Designing a minibinder against a DUF1579 domain-containing protein

The target is a DUF1579 domain-containing protein from Alphaproteobacteria.

Target sequence: MEAQTEREQSPEEGWLRRLVGEWNVEAPAPDGEGTIKGRETARLFGSWVLLEGSSQMPDGSVHASLMTLGFDPARGRVVGNWVGSMMSHLWVYEGGLDAAGTTLTLDTSGPAMDGSGASADYQDVITFEGEDTRILTSRQRQPDGAWRDLFCVRYSREG

Starting binder: MPRSPSATSTYALWFNQYADSPDLPPELKEEIRRVLRAWASGDEDEEVIEAAMRDLMREILRLRR

Modelled complex:
Amino acid sequence: MEAQTEREQSPEEGWLRRLVGEWNVEAPAPDGEGTIKGRETARLFGSWVLLEGSSQMPDGSVHASLMTLGFDPARGRVVGNWVGSMMSHLWVYEGGLDAAGTTLTLDTSGPAMDGSGASADYQDVITFEGEDTRILTSRQRQPDGAWRDLFCVRYSREG
Amino acid sequence: MPRSPSATSTYALWFNQYADSPDLPPELKEEIRRVLRAWASGDEDEEVIEAAMRDLMREILRLRR
């Protein structure tokens, strides 16, 4: 029981609550052919949203993930993290909504995609297309300051 | 409608995850890092790097079965 259930809900908290539910996931396949299928269950934990995902890889193994997102009212920012069962790096998020309240952009950093072990800046950009579909685009900041799209994941509400 | 990423950027993303995997042999992870370095440099012809990435990904998936 949380006394915090009576506090004023921010637009960011309202947007995050739209993630709650069961989702079918389609992501690019690792062999470059077609898509892999997965599932994501998102639920509330107080004011946080906890997202638990799983995808079956072509080799039969399961790639699992955990994402935590919440709104930090003192900073006015969405905050959180992501971990995957295939990685040891903790992806720490900070981000916000666009003016239209449609798209959440999450800044993070992690291993550069150049084999060097150096760190690079990334964004996970999440956009709803109605209440039952959302798109996640992951992108990497380039040396010239532009963003390079890396992949796109489609989520469809199960229902 | 969102634009699809290129095939090589999709391979690079998966390789970046596998390079950190505890489940792969060190020599394979070294090969992954070499291919990532080649892709990131931009010096290789796109068809050449894509074929190399595809072959390496098939090897990774075969070993994991």
């Amino acid at each position: 029981m949380e006394a915090q259930t009576e506090r004023e809900q921010s637009p960011e908290e309202g947007w995050l609550r739209r993630l709650v539910g069961e989702w079918n996931v389609e992501a690019p396949a690792p062999d470059g052919e077609g898509t892999i299928k997965g599932r994501e269950t998102a639920r509330l934990f107080g004011s946080w949203v906890l997202l638990e995902g799983s995808s079956q890889m072509p080799d039969g193994s399961v790639h699992a993930s955990l994402m935590t997102l919440g709104f930090d009212p003192a900073r006015g920012r969405v905050v959180g993290n992501w971990v995957g069962s295939m990685m040891s790096h903790l992806w720490v998020y900070e981000g916000g909504l666009d003016a239209a309240g449609t798209t959440l952009t999450l800044d993070t950093s992690g291993p550069a995609m150049d084999g060097s072990g150096a760190s690079a800046d990334y964004q996970d950009v999440i956009t709803f297309e109605g209440e039952d579909t959302r798109i996640l685009t992951s992108r990497q900041r380039q040396p010239d300051g532009a963003w390079r799209d890396l992949f796109c994941v489609r989520y469809s509400r199960e229902g | 409608m969102p634009r699809s990423p290129s095939a090589t950027s999709t391979y690079a993303l998966w390789f970046n995850q596998y390079a950190d995997s505890p489940d792969l042999p060190p020599e394979l992870k070294e090969e992954i890092r070499r291919v990532l370095r080649a892709w990131a440099s931009g010096d290789e012809d796109e068809e050449v790097i894509e074929a190399a990435m595809r072959d390496l990904m098939r090897e990774i998936l075969r070993l994991r079965r």

Nothing here has been measured: all structures and effects on binding are computed predictions.

The first design is Y18V/M57H, made on the starting binder as template. Binder Y18 rests against target M86, and binder M57 against target P30. Predicted binding is essentially unchanged. H57 still reaches P30, while V18 loses its contact, so the ring at 18 seems dispensable in this setting. The template stays.

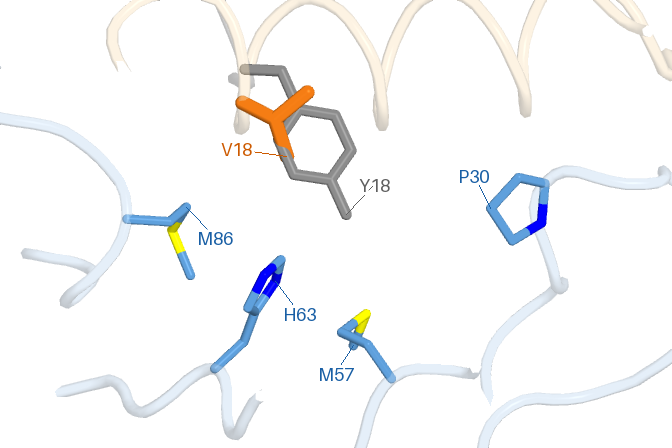
Y18V near target P30, M57, H63 and M86, with the old side chain gray, the new one orange and target residues blue. Only one of the repeated predictions is pictured each time, with dashes for its possible hydrogen bonds; a bond that most other predictions lack is treated as absent in the text.

Next is P2Q/R33A. P2, in the binder's N-terminal loop, touches target I135 and C152, and R33, in helix 2, meets target G115. The modelled interaction holds level, and neither mutation is kept. Q2 has no lasting partner and A33 only grazes D114 and G115, suggesting that both original contacts are peripheral.

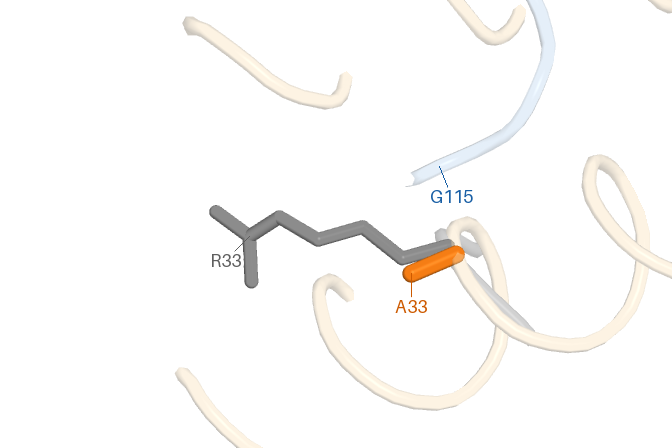
R33A beside target G115.

S9A/R33Y pairs another substitution facing G115 with one in helix 1, where S9 lies against target L150. Predicted binding stays about where it was, as does the template. Both new residues keep the old partners, so they probably offer the target little new.

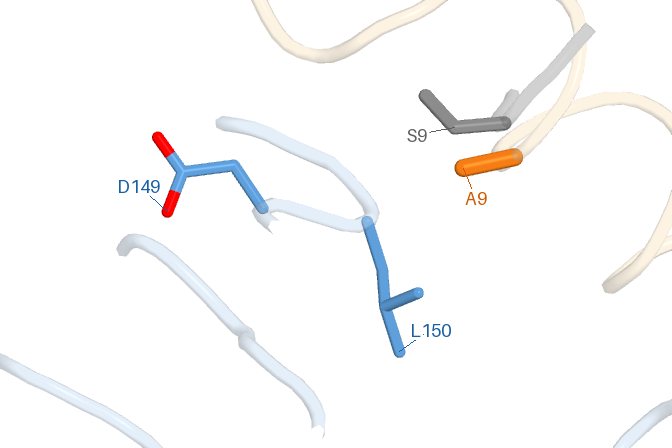
S9A beside target D149 and L150.

D20G removes a helix 1 side chain from a residue that hydrogen bonds to target S88, including its backbone. No real change in binding is predicted, and the mutation is dropped. G20 makes no stable contact, which implies that those bonds contribute little, perhaps because water satisfies the same groups equally well.

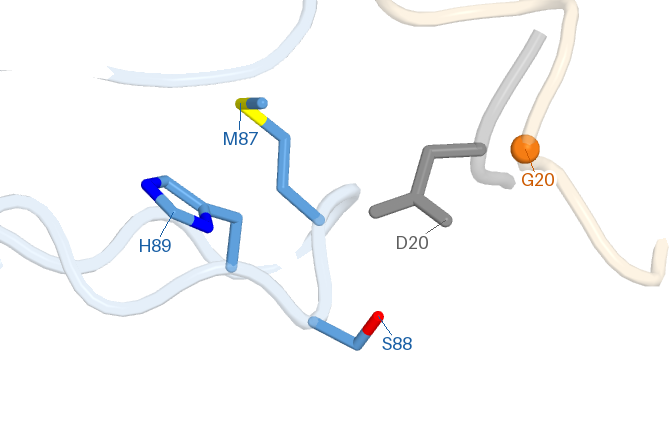
D20G near target M87, S88 and H89.

In P5A/A12S/N16G/P22I, binder P5 starts out along target D149, L150 and F151, and A12 brushes M113. N16 touches M113 and hydrogen bonds to the P111 backbone, while P22 has no regular partner. The result is a predicted loss, and the design is set aside. The binder cannot be placed reliably, so no contacts can be read. Less surface at 5 or a helix loosened by glycine could be responsible.

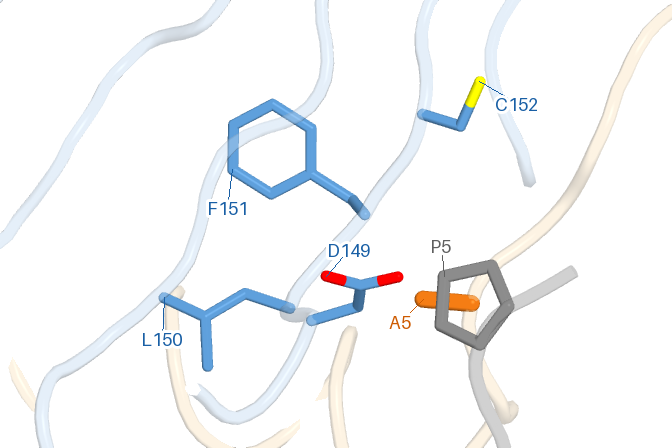
P5A near target D149, L150, F151 and C152.

S9K/A40G/L61A/R64K alters all three helices. S9 contacts target L150, A40 contacts D114, L61 covers P30 and D31, and R64 forms a salt bridge with D59. Together the mutations are predicted to weaken binding and are discarded. Again the binder's position is uncertain. Lysine near target R148 might be repelled, and alanine at 61 removes hydrophobic surface, but neither effect is isolated.

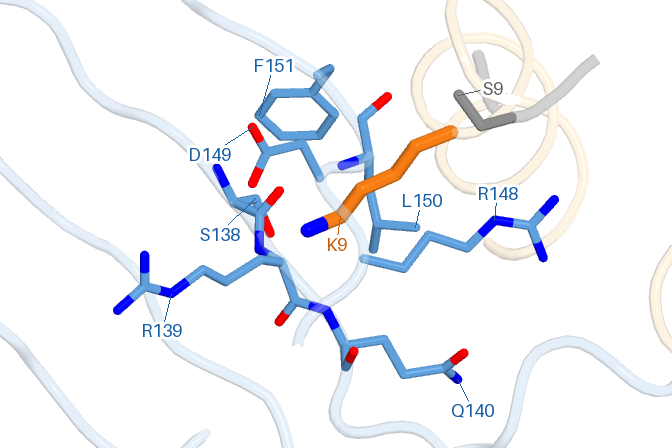
S9K, laid onto the template's pose, near target R148, D149, L150 and F151.

P5I/S9L/S21D/R33E replaces residues touching target D149 to F151, L150, M86 (faintly) and G115, respectively. Predicted binding is comparable to the template's, and nothing carries forward. I5 shifts to F151 and C152 and L9 reaches R148 as well as L150, while D21 and E33 find no partners. Small gains and losses may cancel.

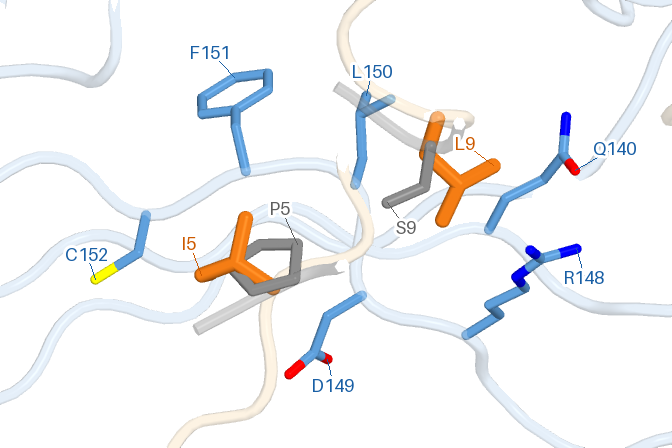
S9L and P5I near target R148, D149, L150, F151 and C152.

Y11I changes a helix 1 tyrosine that only skims the target's P30, D31 and G32 loop. The modelled interaction gets much stronger, and this becomes the template. I11 settles against D31 and G32. Elsewhere, binder N16, Y18 and R37 gain contacts with target P111, H63 and G115. A compact branched side chain probably fits this loop better than a long ring, letting the whole binder seat more closely.

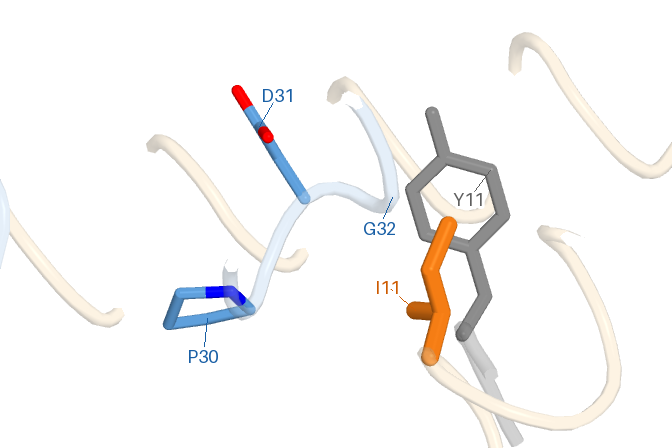
Y11I beside target P30, D31 and G32.

S9D/Q17A follows, with S9 against target L150 and Q17 against M86 and M87. The pair gives a predicted gain, and both enter the template. D9 forms a salt bridge with target R148, while A17 keeps both methionine contacts with a smaller, helix-friendly side chain. The charge pair is an appealing explanation, though either mutation could contribute.

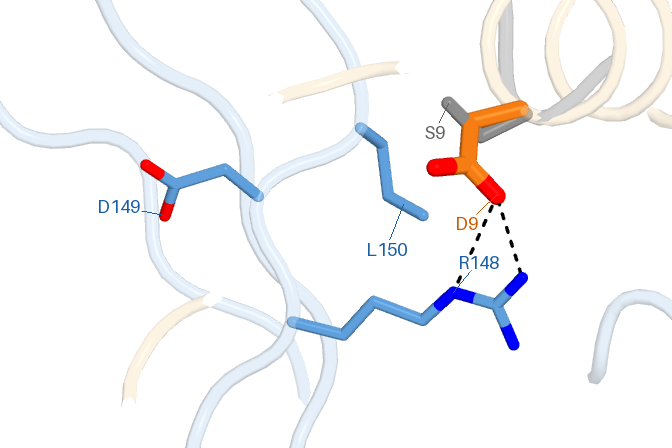
S9D near target R148, D149 and L150.

In S4Y/L13N/R54L, binder S4 has no consistent partner, L13 sits against target M113 and F151, and R54, in helix 3, lies against E33. Binding is predicted to weaken sharply, so the template stands. Y4 remains unengaged, N13 retains only F151, and L54 leaves E33 to graze D31 and G32. Binder I11 also loses its hold on that loop. Removing a positive charge beside these acidic residues may matter, as may placing an amide against a hydrophobic patch.

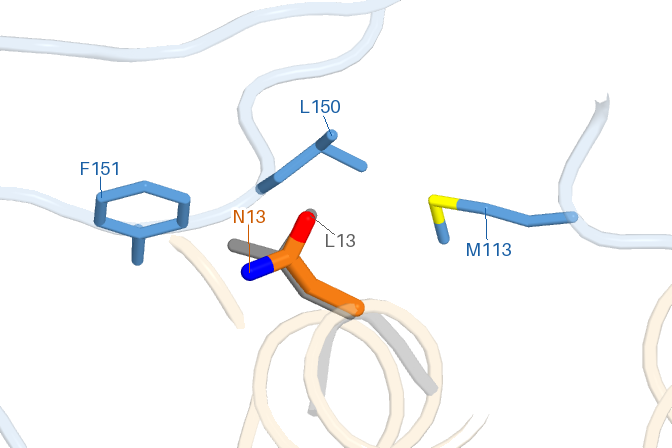
L13N near target M113, L150 and F151.

Next comes A12V/L13I/D20F/R33K. A12 is at the fringe of target M113, L13 contacts M113 and F151, D20 hydrogen bonds to the S88 and H89 backbone, and R33 touches G115. This brings a large predicted loss and is not kept. V12 meets M113, I13 adds L150, F20 reaches P111 and G117, and K33 stays on G115, although binder W14 loses M86 and F151. The contacts do not readily explain so large a drop. Adjacent beta-branched residues may strain helix 1.

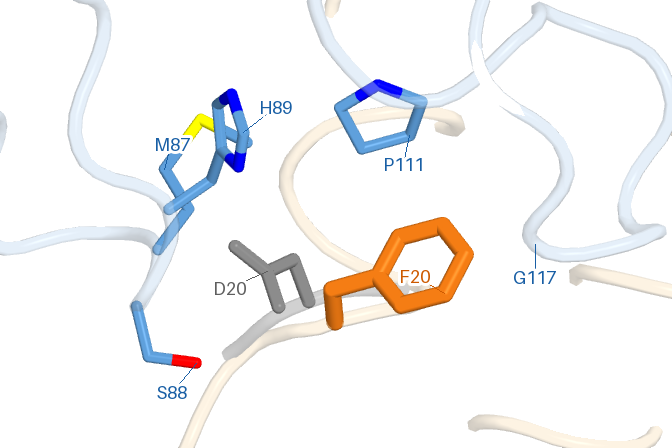
D20F near target M87, S88, H89, P111 and G117.

T10I/L13S/D20Y/L61F revisits two of those positions. T10 touches target P28, L13 touches M113 and F151, D20 bonds to the S88 and H89 backbone, and L61 now lies on P58 and D59. The modelled interaction gets stronger, making this the template. I10 spans P28 and G32, Y20 lies against M87 and P111 while keeping backbone bonds to S88, and F61 adds target P30 and M57. Broader hydrophobic coverage is the likely benefit. S13 retains only F151, just as N13 did, so losing M113 at this position cannot by itself explain that earlier drop.

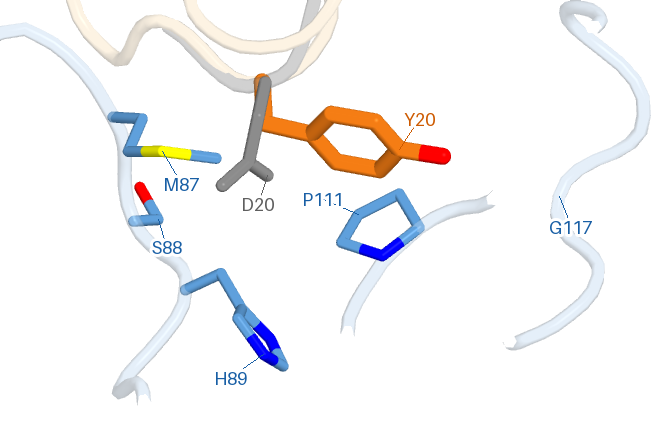
D20Y near target M87, S88, H89, P111 and G117.

R37N shortens a helix 2 residue in marginal contact with target D114. The prediction shows no meaningful difference, and R37 stays. N37 hydrogen bonds to the D114 backbone, but a bond at the edge of the interface probably gains little over one to water.

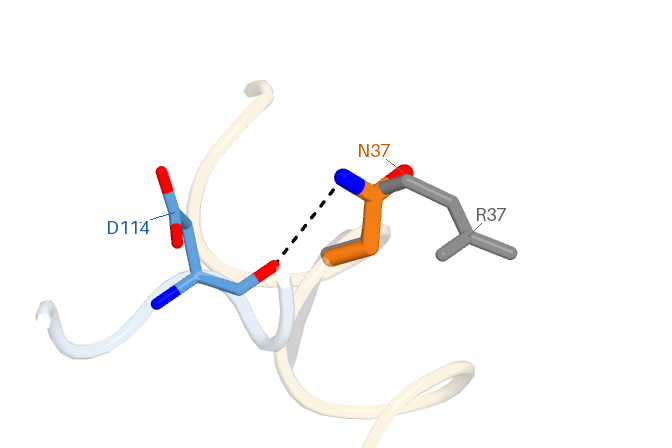
R37N beside target D114.

In P5I/W14Y/S21N, P5 lies along target D149 to F151 and S21 brushes M86 and M87. W14 hydrogen bonds to the P28 backbone and contacts target P30, I36, M57 and H63. The combination is predicted to strengthen binding and is adopted. I5 keeps the same partners, and N21 hydrogen bonds to the M86 backbone. Y14 keeps the P28 bond, P30 and H63, exchanging I36 and M57 for A29. The smaller ring may suit the loop, or the new bond may help; their effects are not separated.

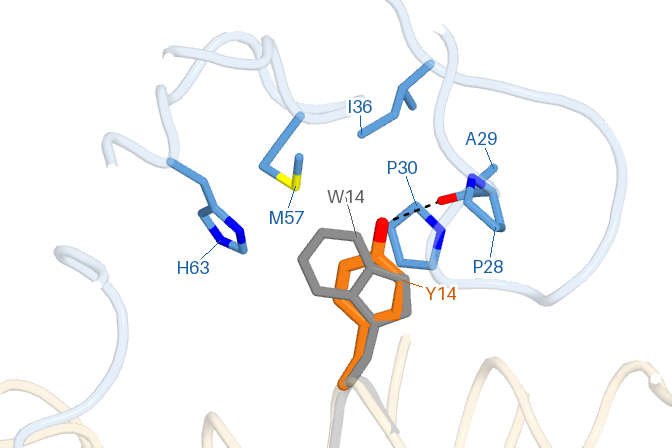
W14Y near target P28, A29, P30, I36, M57 and H63.

N16L replaces the asparagine that bonds to the target P111 backbone and touches M113. Predicted binding is about equal, so N16 remains. L16 nestles among M87, W91, P111, M113 and Y122, and this hydrophobic contact plausibly just repays the lost hydrogen bond.

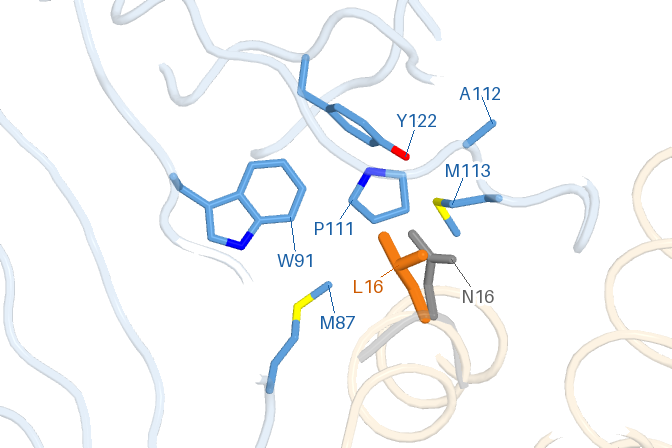
N16L among target M87, W91, P111, M113 and Y122.

For A17V/R33K/L36F, the template's contacts are A17 with target M87, R33 with G115, and L36 with M113 and D114. The modelled interaction gets weaker, and the mutations are left behind. V17 adds M86, K33 keeps G115 and F36 adds G115, but binder Y14 loses H63 and Y18 loses M86. Extra bulk at 17 or 36 may nudge helix 1 out of place.

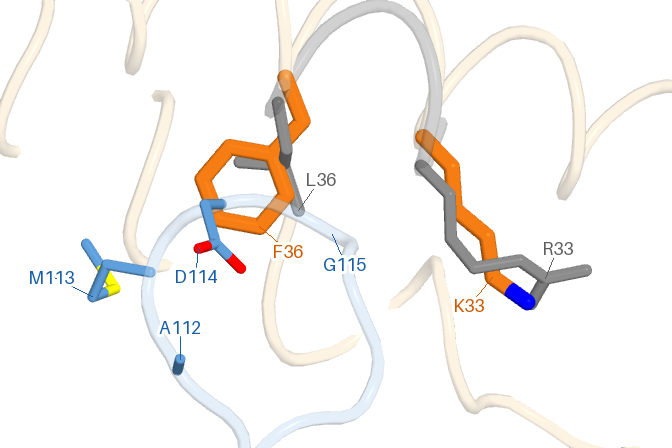
L36F and R33K near target A112, M113, D114 and G115.

M57I changes the binder's helix 3 methionine, which rests on target P30. The predicted effect is negligible, and the template is retained. I57 touches P30 and D31, and binder R58 gains a salt bridge with D31, apparently to little benefit. Like the earlier histidine, it suggests a tolerant position.

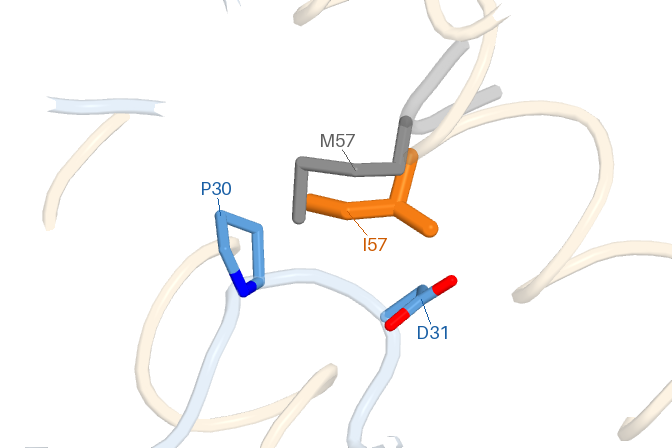
M57I beside target P30 and D31.

The best design overall carries P5I/S9D/T10I/Y11I/L13S/W14Y/Q17A/D20Y/S21N/L61F. It has a confidently modelled interface and a large predicted gain over the start.

Final binder: MPRSISATDIIASYFNAYAYNPDLPPELKEEIRRVLRAWASGDEDEEVIEAAMRDLMREIFRLRR

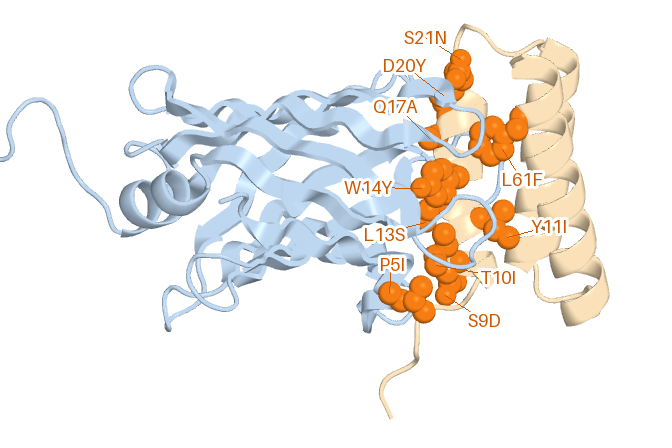
The final complex, with the target pale blue, the binder pale orange and side chains that differ from the start as orange spheres.

For this target, the predictions favor a binder whose first helix fits closely against the P28 to G32 loop. Isoleucine at binder position 11 has the clearest support, since it brings a large predicted gain alone. The other preferences come from combined mutations: isoleucine at 10 and tyrosine at 14 along that loop, aspartate at 9 facing target R148, and a hydrophobic residue at 5 along D149 to F151. Around target M86 to S88, they favor alanine at 17, tyrosine at 20 and asparagine at 21, while phenylalanine at 61 covers target P30, P58 and D59.

Binder position 16 accepts either a hydrogen-bonding amide or leucine, and 37 and 57 also allow substitution. Position 33 tolerates alanine, tyrosine and glutamate, although lysine there appears only in designs with predicted losses. With the caveat that none is tested alone, the changes to avoid are glycine at 16 or 40, lysine at 9, alanine at 5 or 61, beta-branched residues at 12, 13 or 17, phenylalanine at 36, and loss of the arginine at 54 that pairs with target E33.